Client: The target is a RidA family protein from Rhodovibrio: MERLRDPELDTGTTPLSHAVIDDRYVFVSGLVVADTPAAATALGDVATETQAVMTALATLLGRLDLSLAHVVRVTAHLRDLAEMPAFDRAYAAFFPNGQYPARTCVEVARLVGDCRVEITATARRH

The starting nanobody, numbered sequentially like the target, is: DVQLVESGGGLVQPGGSLRLSCAASESNFGDYVMAWYRQGPGEQRELVAVIFPNGGTLYADSVKGRFTISRDNAKNMVYLLMSNLRPEDTAVYYCNRVGYGPWGQGTQVTVSS

The predicted pose of the binder on its target:
Amino acid sequence: MERLRDPELDTGTTPLSHAVIDDRYVFVSGLVVADTPAAATALGDVATETQAVMTALATLLGRLDLSLAHVVRVTAHLRDLAEMPAFDRAYAAFFPNGQYPARTCVEVARLVGDCRVEITATARRH
Amino acid sequence: DVQLVESGGGLVQPGGSLRLSCAASESNFGDYVMAWYRQGPGEQRELVAVIFPNGGTLYADSVKGRFTISRDNAKNMVYLLMSNLRPEDTAVYYCNRVGYGPWGQGTQVTVSS
């Protein structure tokens, strides 16, 4: 079992690994835009946050020679479910031909960094 | 079964400009998040610029203000305009959908003084 810290994610001293990897699965910690390089420009808008978070997810998986096609489960936390159509439009652009992972999407009272979107993903290596 | 062909690389002096092109064969090209990546000698491939279906963009800090990504969905083309090039921009440049392989041959950019 391996624990990864992604050099492009800034979570400070928060007690987490950015990903935990076993022989079959990669468990990616919740990603919010506030922890990415795009925080200054993307924070506060659900579409731009989703774009940045999904790009960060793809970049992390790429370090492991995986792609978004390997993602089997996504949990999406939104500050406001009324924004789900905008979230879905930005999110869907990352999955060609409608090949989506399994997903749960819920409204939450608060997210770290006053973000509007958090995405947690599980990928299958093989 | 997406085929992506990169072109437009070459040898350029520091401070010069190049425009890279990426031709895609897929008919629903406008639905995808597209990106340029680069890989220098002995380095991992890194994300350079991203363009979203709505026209939004993201850039790596190392190229922000110097590179511009664009797309022409009618022609199934993605472009990277590189300005004020530096020796550290020397790499093979690849175009792809964000987070997906396989990779094409890329196009070599060499910035030498």

Consultant: All structures and binding effects here are computed estimates, untested by experiment.

Client: In the model, does the nanobody substitution Tyr100Leu tighten or loosen the complex?

Consultant: It loosens the modelled complex. Tyr100, in CDR3, rests against the target's Leu68, Ala69 and Pro96 and hydrogen-bonds to the backbone of Phe94. The leucine mutant has no reliable placement, suggesting that hydrophobicity alone cannot replace the ring and its hydrogen bond. The starting design remains the incumbent, the best so far.

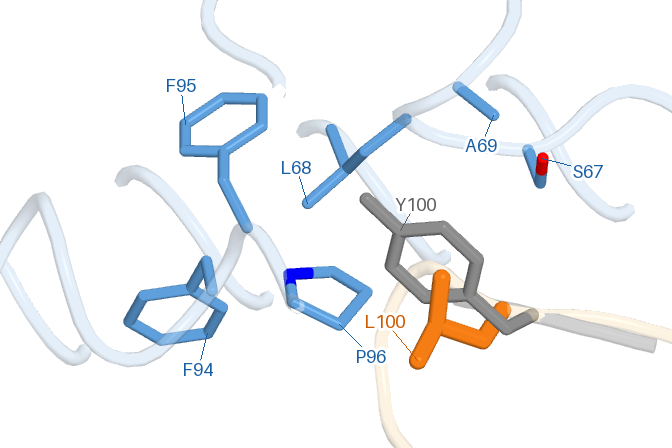
Tyr100Leu near the target's Leu68, Ala69, Phe94 and Pro96, with the old side chain gray, the new one orange and target residues blue. Here and below, any dashes link polar atoms that lie close in one sampled model; the text goes by what most predictions agree on, which may be fewer bonds.

Client: Is Tyr32Ile predicted to weaken or strengthen binding?

Consultant: It strengthens predicted binding, and this mutant becomes the incumbent. Both side chains at this CDR1 position lie against the target's Pro96, so the contacts don't explain the gain. Compact, nonpolar isoleucine may simply fit the proline ring better.

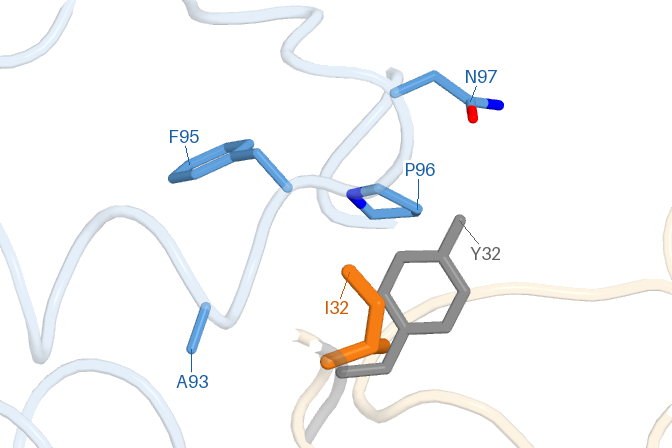
Tyr32Ile beside the target's Ala93, Pro96 and Asn97.

Client: How would you classify the expected effect of Asn54Asp on affinity: enhancing, neutral or detrimental?

Consultant: Enhancing, by prediction, so Asp54 joins Ile32 in the incumbent. Asn54, in CDR2, only grazes the target's Gln51, whereas aspartate hydrogen-bonds to it. The two are similar in size, but a carboxylate is a stronger acceptor for glutamine's amide hydrogens, which probably accounts for the gain.

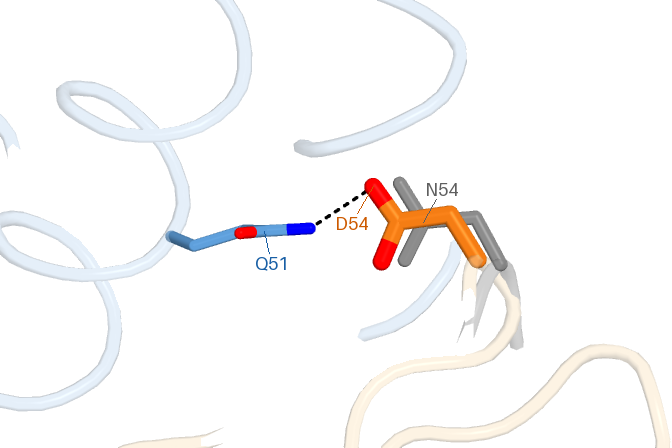
Asn54Asp beside the target's Gln51.

Client: Does Ile32Trp make the computed complex tighter or looser?

Consultant: Looser in the model, so Ile32 stays. Tryptophan gives up the packing on the target's Pro96 and finds no stable partner. The neighboring binder residue, Val33, also loses its backbone hydrogen bond to the target's Ala93. The bulky indole may push CDR1 out of position.

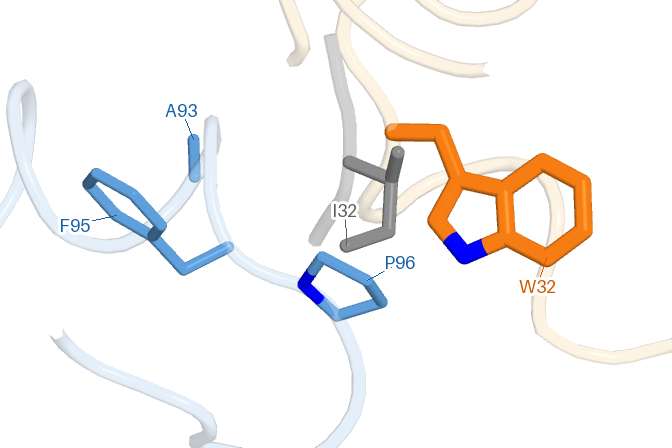
Ile32Trp near the target's Ala93, Phe95 and Pro96.

Client: Should we expect weaker or stronger binding from Asp54His?

Consultant: Much weaker predicted binding, and Asp54 is kept. The hydrogen bond to the target's Gln51 disappears, and histidine makes no lasting contact. Its ring can form hydrogen bonds in principle, but apparently lacks the geometry that the short carboxylate offers here.

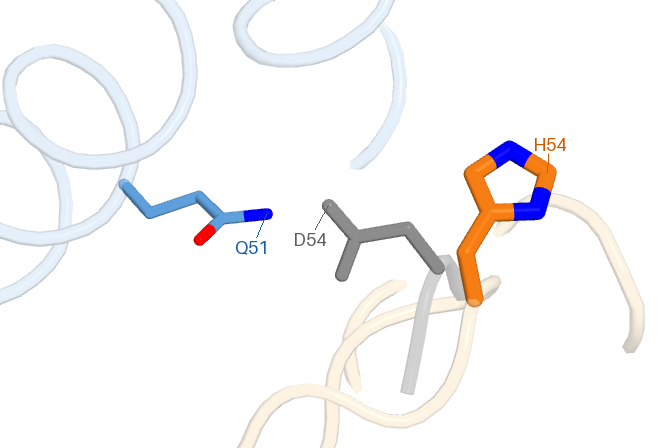
Asp54His next to the target's Gln51.

Client: Is Phe52Leu enhancing, neutral or detrimental for modelled affinity?

Consultant: Strongly detrimental in the prediction, so the incumbent stands. Phe52, in CDR2, packs against the target's Gln51 and Phe94, both in helices. With leucine, the model cannot settle on a binding arrangement. A broad, flat ring probably covers these residues better than a smaller, branched chain.

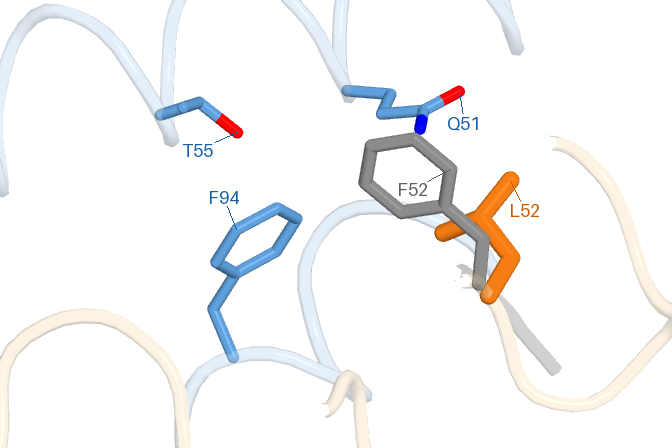
Phe52Leu among the target's Gln51, Thr55 and Phe94.

Client: Does Val33Trp tighten or loosen the predicted complex?

Consultant: It loosens the modelled complex greatly, and Val33 stays. This CDR1 valine nestles against the target's Ala93 and Phe94 while forming a backbone-to-backbone hydrogen bond with Ala93. The mutant has no dependable docked position. Such a close backbone approach likely leaves too little room for tryptophan.

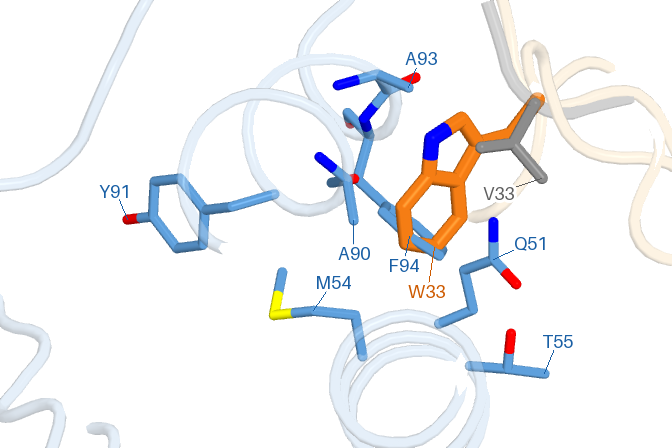
Val33Trp laid onto the earlier design's pose, near the target's Gln51, Thr55, Ala93 and Phe94.

Client: Does Val98Leu weaken or strengthen computed binding?

Consultant: It strengthens computed binding and is carried forward. Valine at this CDR3 position packs against the target's Phe94; the longer leucine keeps that contact and reaches Ala58 too. The binder's Gly99 loses its backbone hydrogen bond to the target's Leu68, but the added nonpolar packing seems to outweigh that.

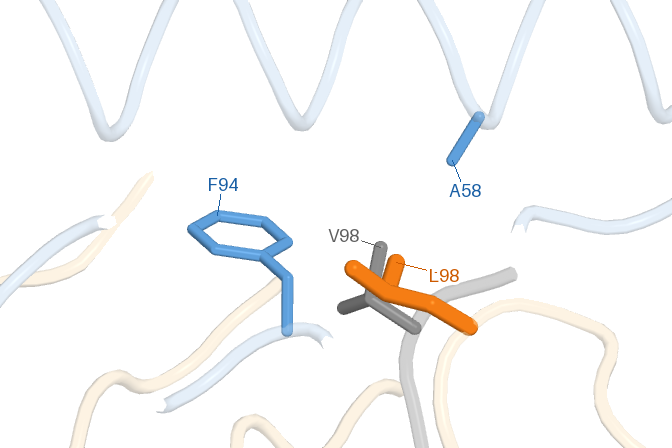
Val98Leu beside the target's Ala58 and Phe94.

Client: Which class does the prediction give Tyr100Glu: enhancing, neutral or detrimental?

Consultant: Severely detrimental to predicted affinity, so Tyr100 remains. Tyrosine's packing and its hydrogen bond to the target backbone give way to glancing contacts with the target's Ser67, Ala69, Phe94 and Pro96. The binder's Leu98 picks up the target's Thr55, without making up the loss. A flexible, charged chain probably suits this largely nonpolar patch poorly.

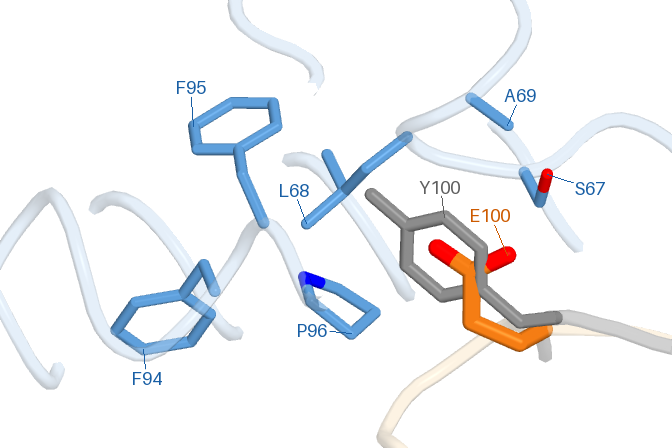
Tyr100Glu near the target's Ser67, Ala69, Phe94 and Pro96.

Client: Is the modelled complex tighter or looser with Gly101Pro?

Consultant: Tighter in the model, and the incumbent now includes Pro101. Glycine has no persistent target contact, and proline merely brushes the target's Ser67, which hardly explains the gain. Proline restricts backbone motion, so it may steady CDR3 right beside Tyr100.

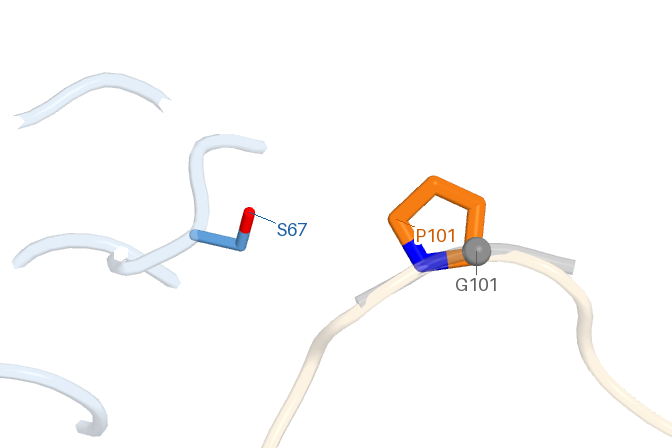
Gly101Pro near the target's Ser67.

Client: With Pro101 in place, does Tyr100Glu weaken or strengthen predicted binding?

Consultant: It again weakens predicted binding sharply, and is discarded. Glutamate now hydrogen-bonds to the target's Ser67, but tyrosine's packing on Leu68, Ala69 and Pro96 is gone, as is its bond to the Phe94 backbone. The new polar contact appears to be a poor exchange.

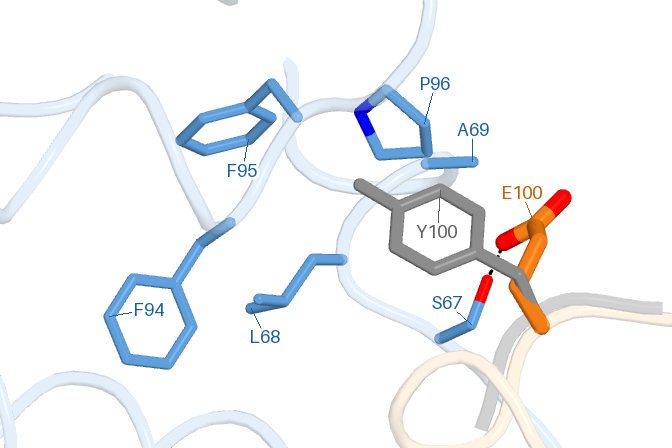
Tyr100Glu with the target's Ser67, Leu68, Ala69 and Pro96.

Client: And Phe52Leu on the present incumbent: is its expected effect enhancing, neutral or detrimental?

Consultant: Highly detrimental to modelled affinity, so Phe52 stays. This time leucine does pack against the target's Gln51 and Phe94, and the binder's Tyr100 gains a hydrogen bond to the target's Ala69 backbone. However, the binder's Asp54 loses its bond to Gln51. The aromatic ring may both fill this site better and help position CDR2.

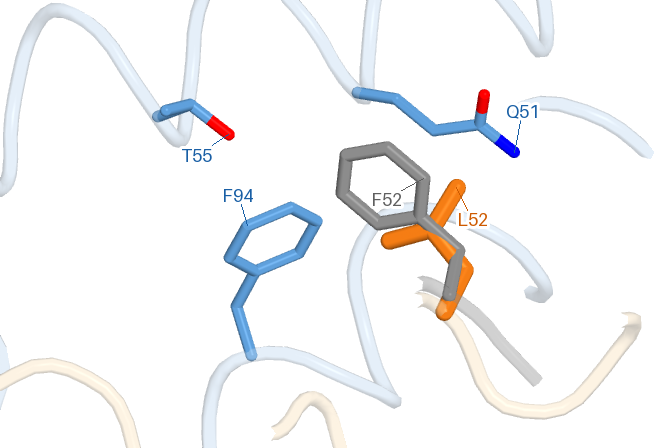
Phe52Leu beside the target's Gln51, Thr55 and Phe94.

Client: In the model, does Asp31Ile tighten or loosen the complex?

Consultant: It loosens the modelled complex considerably, and Asp31 is retained. This CDR1 aspartate only skims the target's Ala93, yet the mutant cannot be placed with any certainty. So faint a contact doesn't explain the loss; perhaps aspartate supports the loop's shape or favors a solvent-exposed spot.

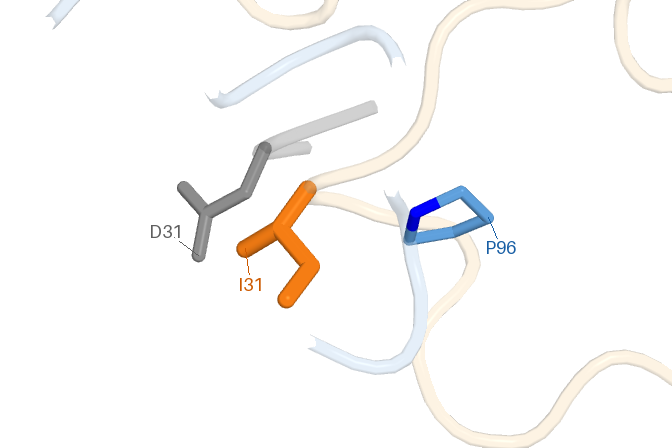
Asp31Ile near the target's Pro96.

Client: Is binding expected to weaken or strengthen with Tyr100Asp?

Consultant: It is expected to weaken, leaving the incumbent unchanged. Like glutamate, aspartate hydrogen-bonds to the target's Ser67 while giving up tyrosine's packing and its bond to the Phe94 backbone. Together with the leucine mutant, this suggests the site favors a large ring with a hydrogen-bond donor.

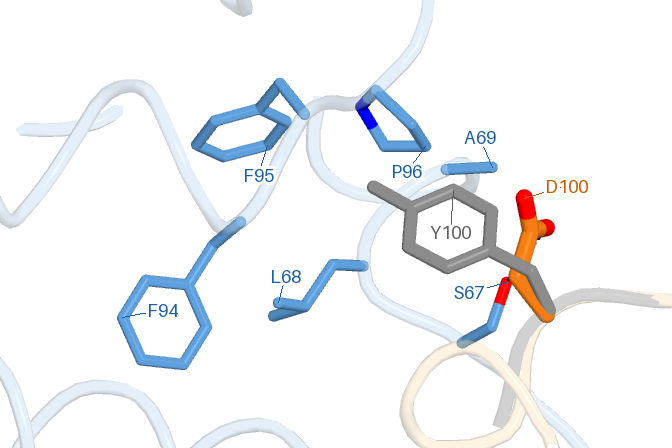
Tyr100Asp near the target's Ser67, Leu68, Phe94 and Pro96.

Client: How does Val50Ile come out for computed affinity: enhancing, neutral or detrimental?

Consultant: Detrimental, by prediction, so Val50 stays. Valine in CDR2 makes only light contact with the target's Thr55, while isoleucine packs against it. The added contact doesn't account for the loss, though the extra carbon might crowd neighboring side chains.

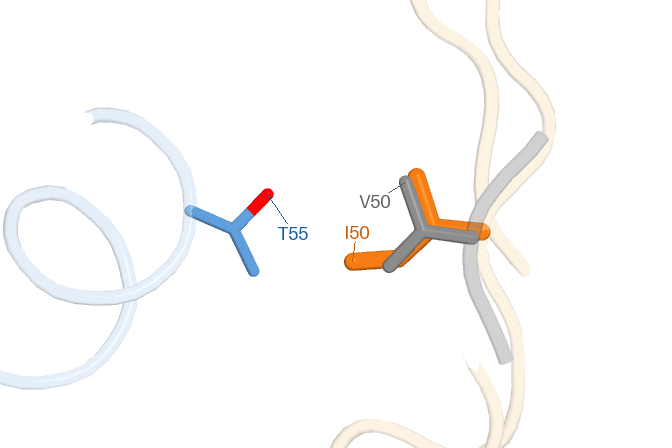
Val50Ile beside the target's Thr55.

Client: Does Arg97Leu give a tighter or looser predicted complex?

Consultant: A looser predicted complex, and Arg97 is kept. This CDR3 arginine just reaches the target's Pro96 and Asn97, whereas leucine packs against Pro96. Again, closer contact brings no benefit, and the contacts leave the reason unclear. Arginine may help organize the binder's own loops.

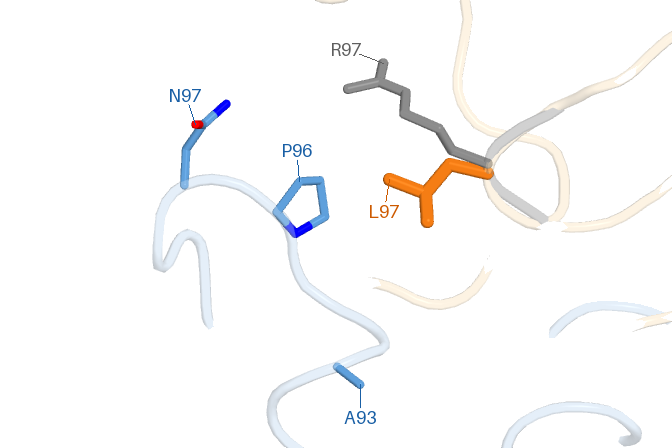
Arg97Leu near the target's Ala93, Pro96 and Asn97.

Client: Which design is best overall?

Consultant: The one carrying Tyr32Ile, Asn54Asp, Val98Leu and Gly101Pro. It is predicted to bind far better than the starting nanobody, with a confidently modelled interface.

Its sequence is: DVQLVESGGGLVQPGGSLRLSCAASESNFGDIVMAWYRQGPGEQRELVAVIFPDGGTLYADSVKGRFTISRDNAKNMVYLLMSNLRPEDTAVYYCNRLGYPPWGQGTQVTVSS

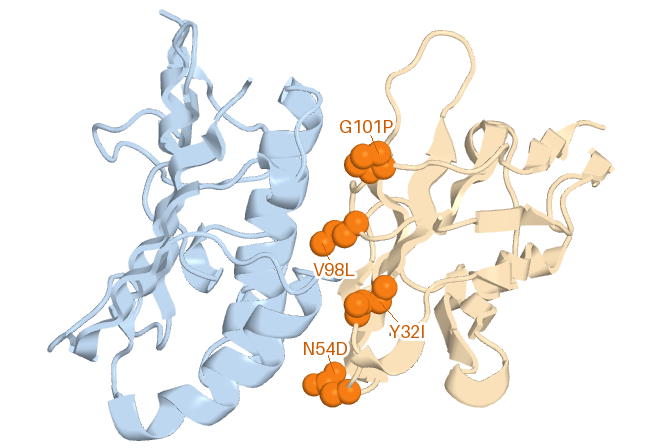
The whole final complex, with the target pale blue, the binder pale orange and side chains that differ from the start as orange spheres.

Client: What does this target want from a binder?

Consultant: The predictions favor close, mostly nonpolar packing around the target's Ala93, Phe94 and Pro96, supported by a few hydrogen bonds.

They favor aromatic rings at two binder positions: Phe52 against the target's Gln51 and Phe94, and Tyr100 across Leu68, Ala69 and Pro96, bonded to the Phe94 backbone. Elsewhere, moderate aliphatic side chains fit: Ile32 on the target's Pro96, Val33 against Ala93 and Phe94 with its backbone bond intact, and Leu98 spanning Ala58 and Phe94. A short acceptor, Asp54, suits the target's Gln51, and proline is preferred to glycine at binder position 101. The binder's Pro53 and Leu58 also pack against the target's Ala93 and Thr55 respectively, though neither is varied here.

The predictions disfavor tryptophan at binder positions 32 and 33, histidine at 54, leucine in place of either ring, and acidic residues at 100. They also favor keeping the binder's Asp31, Val50 and Arg97 over the hydrophobic replacements tried, even where a replacement adds contact with the target.